The target was LexA, the bacterial SOS-response repressor and protease.

Target sequence: MLALSIVLKENRTNSNLSQEELAYRSNLDRIYISLLERGKRKPTLHALFSISSGLEIKTSDLIKQIESLL

Starting nanobody, numbered sequentially along the chain: QLQLVESGGGLVQPGGSLRLSCEASGFTFSLYSMYWYRQAPGKQRELVAFIFASGDTEYADSVKGRFTISRDNAKNTVYLQMNSLRPEDTAIYYCVTAEWTTTSATVYWGKGTPVTVSS

Structure prediction before any mutation:
Amino acid sequence: MLALSIVLKENRTNSNLSQEELAYRSNLDRIYISLLERGKRKPTLHALFSISSGLEIKTSDLIKQIESLL
Amino acid sequence: QLQLVESGGGLVQPGGSLRLSCEASGFTFSLYSMYWYRQAPGKQRELVAFIFASGDTEYADSVKGRFTISRDNAKNTVYLQMNSLRPEDTAIYYCVTAEWTTTSATVYWGKGTPVTVSS
Repeated sequence: MLALSIVLKENRTNSNLSQEELAYRSNLDRIYISLLERGKRKPTLHALFSISSGLEIKTSDLIKQIESLL
Repeated sequence: QLQLVESGGGLVQPGGSLRLSCEASGFTFSLYSMYWYRQAPGKQRELVAFIFASGDTEYADSVKGRFTISRDNAKNTVYLQMNSLRPEDTAIYYCVTAEWTTTSATVYWGKGTPVTVSS
């Protein structure tokens, strides 16, 4: 399912962050961010919390955005 | 008012091709990502393809290599070129976009265009 990929890329680009900058903020690998945005990897729950922290949004709001696309 | 109007659906034999179009209005088209969804009878809707405002694209595994999404910002139109069609591709196809906020997304759906792949 591509809903996470869309939400992740939209939030990252709307915040003017590169994949590398988001990875740094999230304490995740840039390649991992790339795989998520291309729909090649399923995120762990830990990764979702880390990514939402890096985007400076609540994890619940990130999930709500994903649900809006399902 | 934001509007999305799909066209190009129809009946086609397996192995055939169709090109779907979606004309958009009521927003600055070039700034929005555009999506194609489909829903077969009795099944959940699924995201098929997306094209980001930048032109980047991604596809569901089930259609990768057979479908191509594209956009023409001058015509406010997004396309879905569907090749090598299979009966499993039979569905209503929807053009979709979203308005993003910091807390949610407001998703806008077109009316849908039916596609039937059958002998």

All structures and binding effects described here were computed, and none was measured in an experiment.

Trial 1 made the mutation E58Q in the binder's CDR2, where Glu58 lay against target Arg38. Computed binding was about level with the starting design, which remained the reference. Gln58 touched target Leu2 and hydrogen-bonded to the backbone of target Glu37, so removing the charge seems to have traded one modest interaction for others of similar worth.

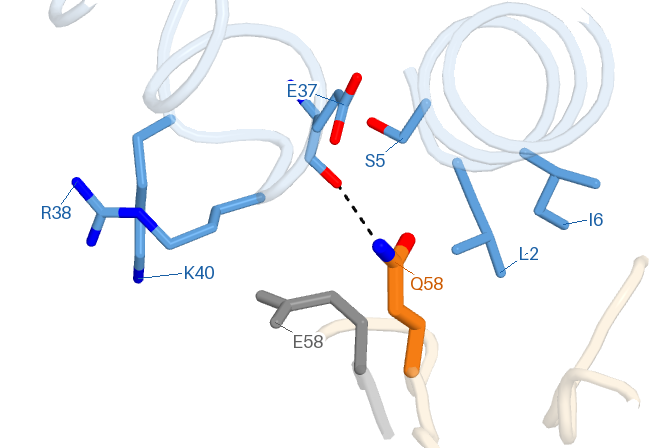
E58Q near target Leu2, Glu37 and Arg38, with the old side chain in gray, the new one in orange and target residues in blue. Only one of the repeated predictions is pictured each time, with dashes for its possible hydrogen bonds; the text follows the consensus of the predictions, so the two can differ.

Trial 2 combined Y35A in CDR1 with D56I in CDR2. Tyr35 had rested on target Ile6, and Asp56 had formed a salt bridge with target Lys9. The pair was predicted to impair binding, and the variant could not be placed reliably on the target. Losing the aromatic ring, the charge pair or both could have been responsible.

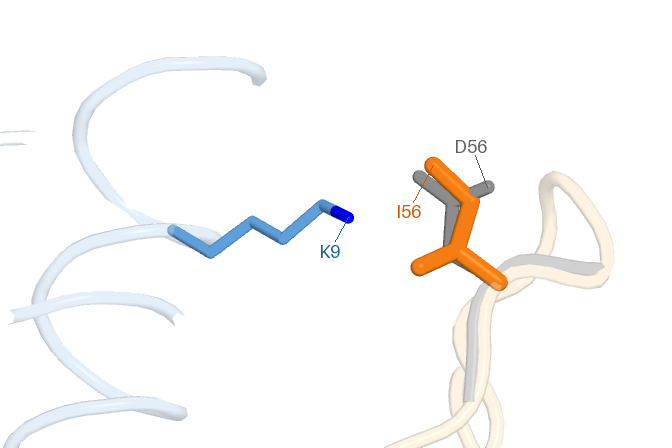
D56I beside target Lys9, with the variant overlaid on the reference pose.

Trial 3 changed two CDR3 residues, with T103N and V107M. Thr103 had contacted target Asp61, and Val107 target Ser68. The calculation showed no real preference. Asn103 stayed against Asp61, while the longer Met107 reached target Leu69 as well as Ser68. Elsewhere, binder Thr102 gained contact with target Ile57 and binder Trp100 lost contact with target Ile6, so gains and losses may have cancelled.

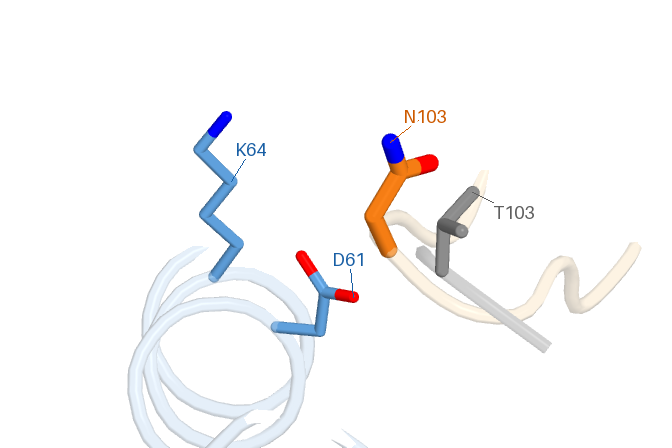
T103N with target Asp61 and Lys64.

In trial 4, Y35K replaced the ring lying on target Ile6, and V107W enlarged the side chain next to target Ser68. Computed binding went down, and no dependable model of the complex emerged. A charge beside hydrophobic Ile6 or crowding by the tryptophan might explain this. As in trial 2, the loss of Tyr35 could not be separated from the accompanying mutation.

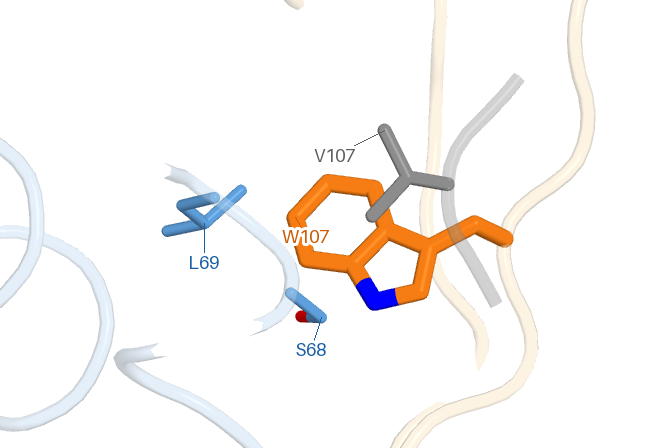
V107W with target Ser68 and Leu69.

Trial 5 tested T103V, exchanging a hydroxyl for a methyl group on the threonine that touched target Asp61. Predicted binding was essentially unchanged. Val103 kept the same contact, as asparagine had, suggesting that this position did not depend on the hydroxyl.

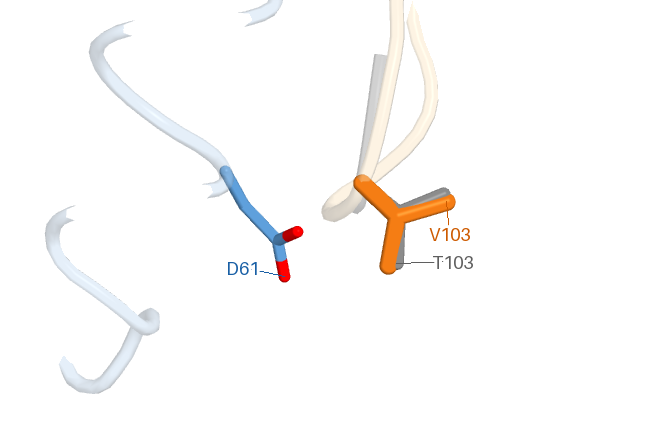
T103V next to target Asp61.

Trial 6 introduced W100F in CDR3. Trp100 had spanned two helical stretches of the target, touching Ile6, Val7 and Glu10 on one and Gln65 and Leu69 on the other. The mutation was roughly neutral in the calculation. Phe100 retained all of these partners except Ile6, so a smaller hydrophobic ring apparently sufficed in this setting.

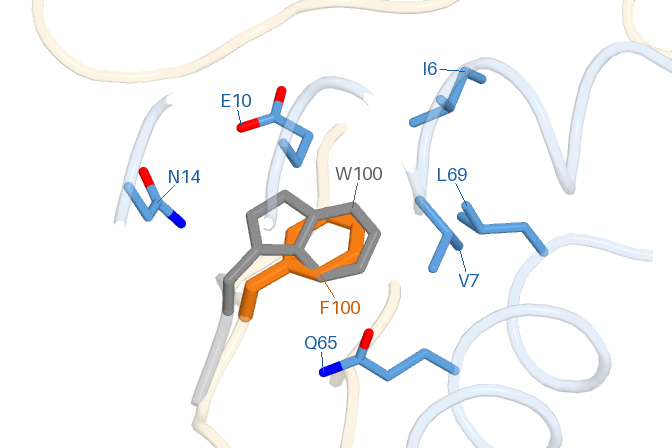
W100F among target Ile6, Val7, Glu10, Gln65 and Leu69.

Trial 7 made S33K in CDR1, where Ser33 had hydrogen-bonded to target Glu10. The calculation disfavored it and left the binder's placement uncertain. Although lysine can pair with glutamate, it was probably too long for a spot where serine already reached its partner.

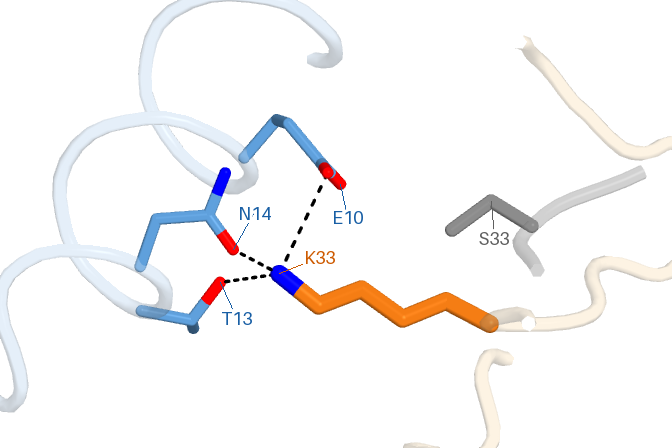
S33K with target Glu10, Thr13 and Asn14.

Trial 8, S33A, removed the hydroxyl from the same serine facing target Glu10. Computed binding went down, again without a trustworthy bound structure. Alanine is unlikely to crowd its neighbors, so the simplest explanation for both Ser33 variants was the loss of a short hydrogen bond to Glu10.

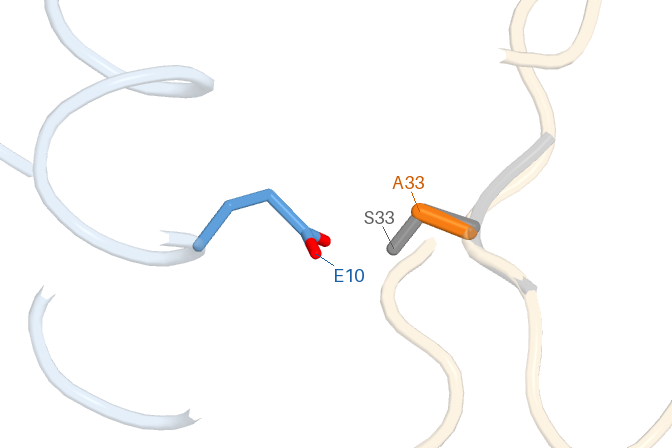
S33A opposite target Glu10.

Trial 9 placed an aromatic ring in CDR3 with S104Y, at a serine that had only grazed target Gln65. Predicted binding held about steady. Tyr104 lay against target Lys64, but this added contact may have been too peripheral to matter.

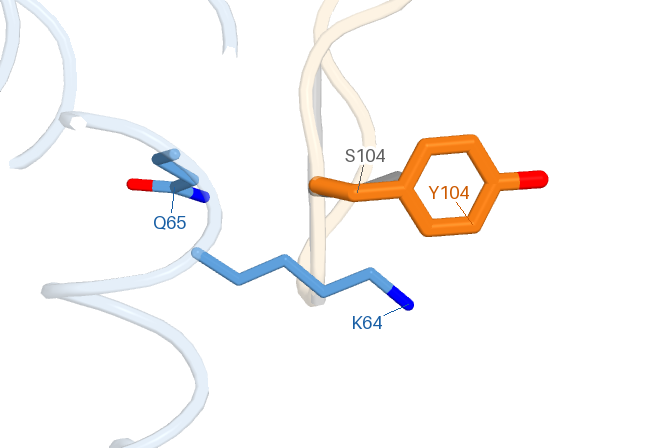
S104Y with target Lys64 and Gln65.

Trial 10 paired F52R in CDR2 with T101N in CDR3. Phe52 had covered target Lys9 and Glu10, and the backbone of Thr101 had hydrogen-bonded to target Gln65. The pair was disfavored by the calculation, leaving the starting design as the reference. The modelled complex was too uncertain for new contacts to be read, and neither mutation could be blamed alone.

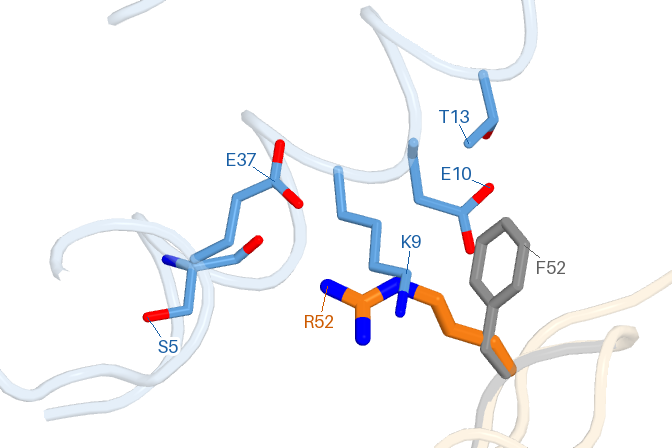
F52R near target Lys9, Glu10 and Thr13, with the variant overlaid on the reference pose.

Trial 11 combined F52L, at the ring over target Lys9 and Glu10, with A105V in CDR3, where the alanine's backbone had hydrogen-bonded to target Ser68. Computed binding went up by a large margin, and this variant became the reference. Leu52 kept both target partners, Val105 settled against target Gln65, and binder Phe50 gained contacts with target Ser5 and Lys9. The smaller leucine may have let CDR2 sit more snugly on the helix while valine added packing surface, but their shares were not separated.

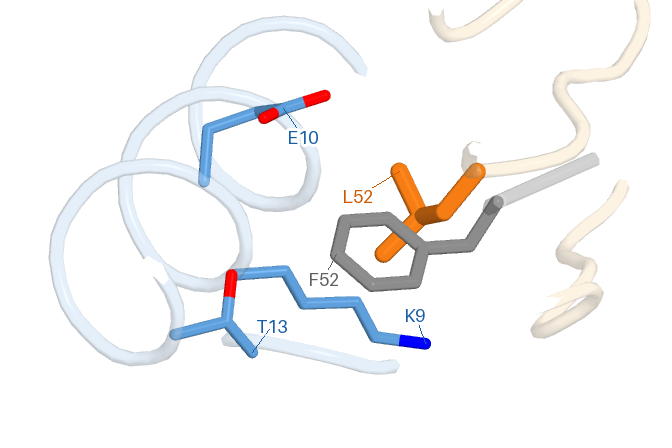
F52L with target Lys9, Glu10 and Thr13.

Trial 12 added T102K and V107L in CDR3. Thr102 had made only glancing contact with target Ile57, Asp61 and Gln65, and Val107 had rested on target Ser68. The mutations were predicted to improve binding, and both were carried into the reference. Lys102 lay along Ile57 and hydrogen-bonded through its backbone to Gln65, whereas Leu107 only brushed target Ser68 and Leu69. No new salt bridge appeared, so a better-seated loop was a likelier explanation than charge pairing, and either mutation could have contributed.

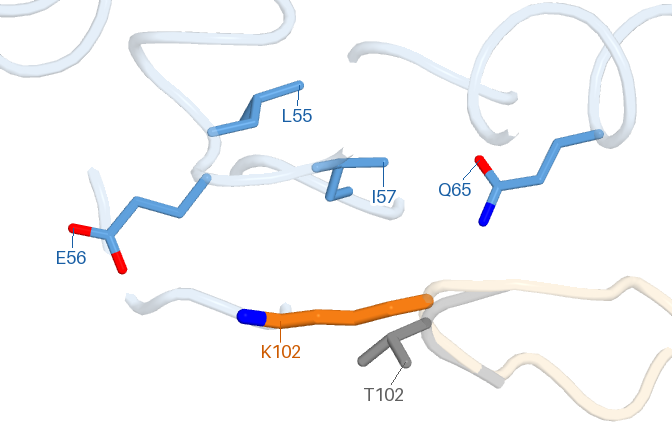
T102K with target Glu56, Ile57 and Gln65.

Trial 13 applied W100H to the tryptophan that contacted target Ile6, Val7, Glu10, Gln65 and Leu69. Computed binding went down. His100 kept only Glu10, and a new contact between binder Val105 and target Leu69 did not make up the difference. Unlike phenylalanine in trial 6, histidine was probably too small and polar to cover this largely hydrophobic patch.

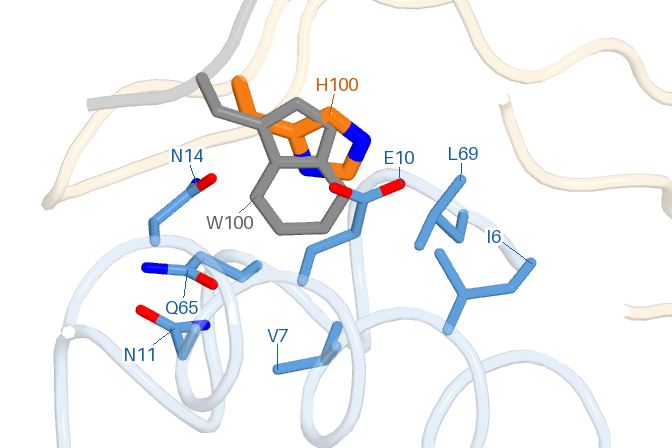
W100H among target Ile6, Val7, Glu10, Gln65 and Leu69.

Trial 14 made T57A and K102R. Binder Thr57 in CDR2 had scarcely reached target Lys9, while Lys102 had engaged target Ile57 and Gln65. Predicted binding hardly moved, and the reference was kept. Ala57 remained marginal, and binder Glu58 gained a salt bridge with target Lys9. Arg102 lost the Ile57 packing but preserved the backbone bond to Gln65, suggesting some freedom in the choice of side chain there.

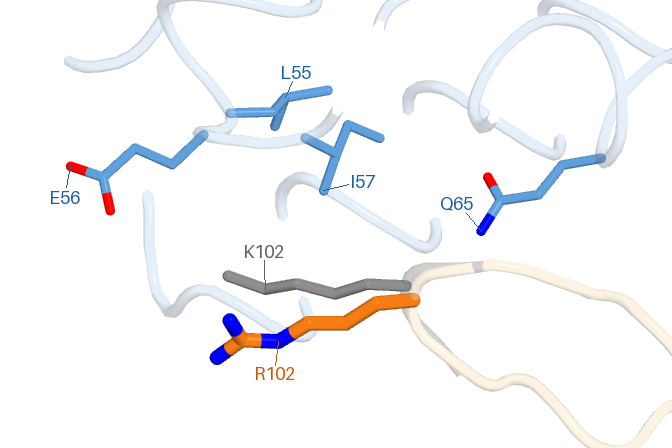
K102R with target Glu56, Ile57 and Gln65.

Trial 15 tested L52R at the leucine lying over target Lys9 and Glu10. The calculation rated it about equal to the reference, and it was not retained. Arg52 formed a salt bridge with Glu10 but brought its positive charge close to Lys9. Binder Ser33 lost its hydrogen bond to Glu10, and binder Tyr35 and Leu47 lost contact with target Ile6, with Tyr35 meeting target Leu69 instead. The new charge pair plausibly offset these costs.

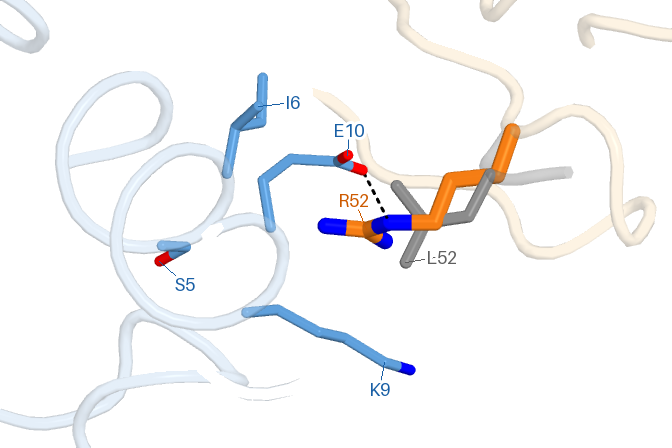
L52R with target Ile6, Lys9 and Glu10.

Trial 16 put phenylalanine at two positions, with L52F and W100F. Leu52 had touched target Lys9 and Glu10, and Trp100 the patch around target Ile6, Val7 and Leu69. The combination was predicted to impair binding. Phe52 kept the leucine's partners, but Phe100 lacked Ile6 and Leu69, and binder Phe50 lost target Ser5 and Lys9. Since W100F alone had been neutral, the return of Phe52 was a reasonable suspect, although that earlier test used a different reference.

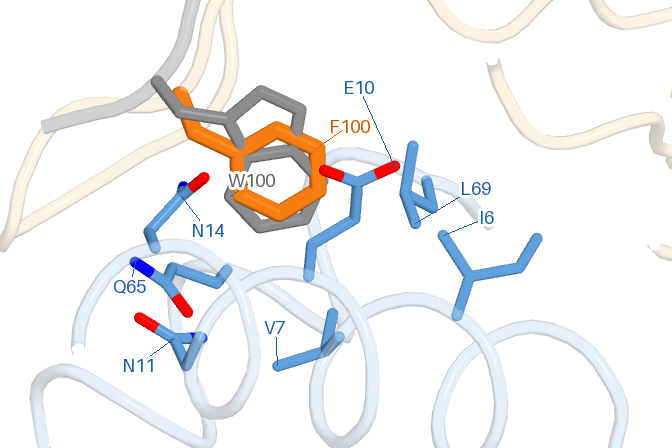
W100F with target Ile6, Val7, Glu10, Gln65 and Leu69.

Trial 17 introduced E58L at the CDR2 glutamate that lay against target Arg38. The calculation favored it, and it became the reference. Leu58 nestled among target Leu2, Ser5, Ile6 and Lys9. Binder Tyr35 gained target Leu69, while binder Phe50 gave up target Leu2, Ser5 and Lys9 for Glu10. Glutamine had removed the charge to little effect in trial 1, so the benefit probably came from hydrophobic packing along this helix face.

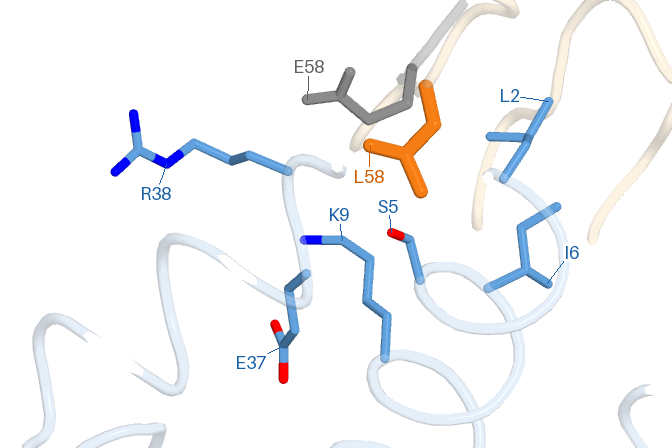
E58L with target Leu2, Ser5, Ile6, Lys9 and Arg38.

The best design overall came from trial 17 and carried F52L, E58L, T102K, A105V and V107L. Its computed binding was far above that of the starting design, and its interface was modelled with confidence.

Final sequence: QLQLVESGGGLVQPGGSLRLSCEASGFTFSLYSMYWYRQAPGKQRELVAFILASGDTLYADSVKGRFTISRDNAKNTVYLQMNSLRPEDTAIYYCVTAEWTKTSVTLYWGKGTPVTVSS

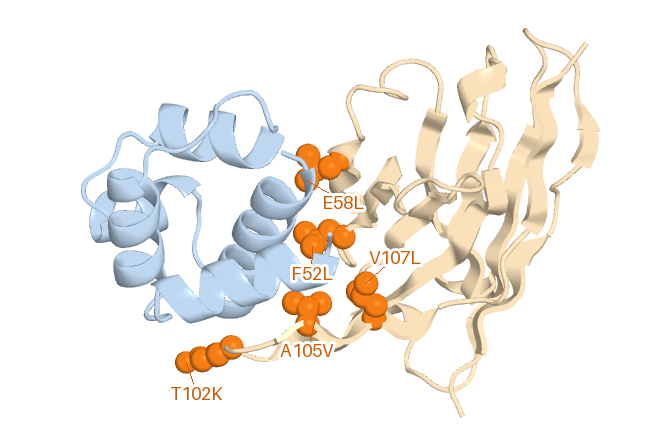
The final complex, with the target in pale blue, the binder in pale orange and side chains that differ from the start as orange spheres.

Taken together, the predictions favored hydrophobic cover over target Leu2, Ile6, Val7 and Leu69. Binder position 100 called for a large hydrophobic ring, with tryptophan reaching furthest and phenylalanine tolerated in the starting design. Leucine was preferred at binder position 58, and binder Tyr35, Leu47 and Phe50 completed the packing around target Ile6. The binder's Leu52 with Val105, and Lys102 with Leu107, were favored as pairs.

Around this core, the favored designs kept a small hydrogen-bonding serine at binder position 33 for target Glu10, and an acidic Asp56 for target Lys9. The CDR3 backbone at positions 101 and 102 bonded to target Gln65. Framework Tyr37 and Arg45, which were never varied, held the target backbone from Ser68 to Leu70. Binder positions 103 and 104 accepted the substitutions tried with little predicted effect.

The calculations argued against lysine or alanine at binder position 33, histidine at 100, and phenylalanine at both 52 and 100 in the later reference. They also disfavored both double mutations that removed Tyr35, as well as F52R combined with T101N. Arginine alone at position 52 brought no predicted gain, perhaps because a positive charge that reaches target Glu10 must also contend with the neighboring Lys9.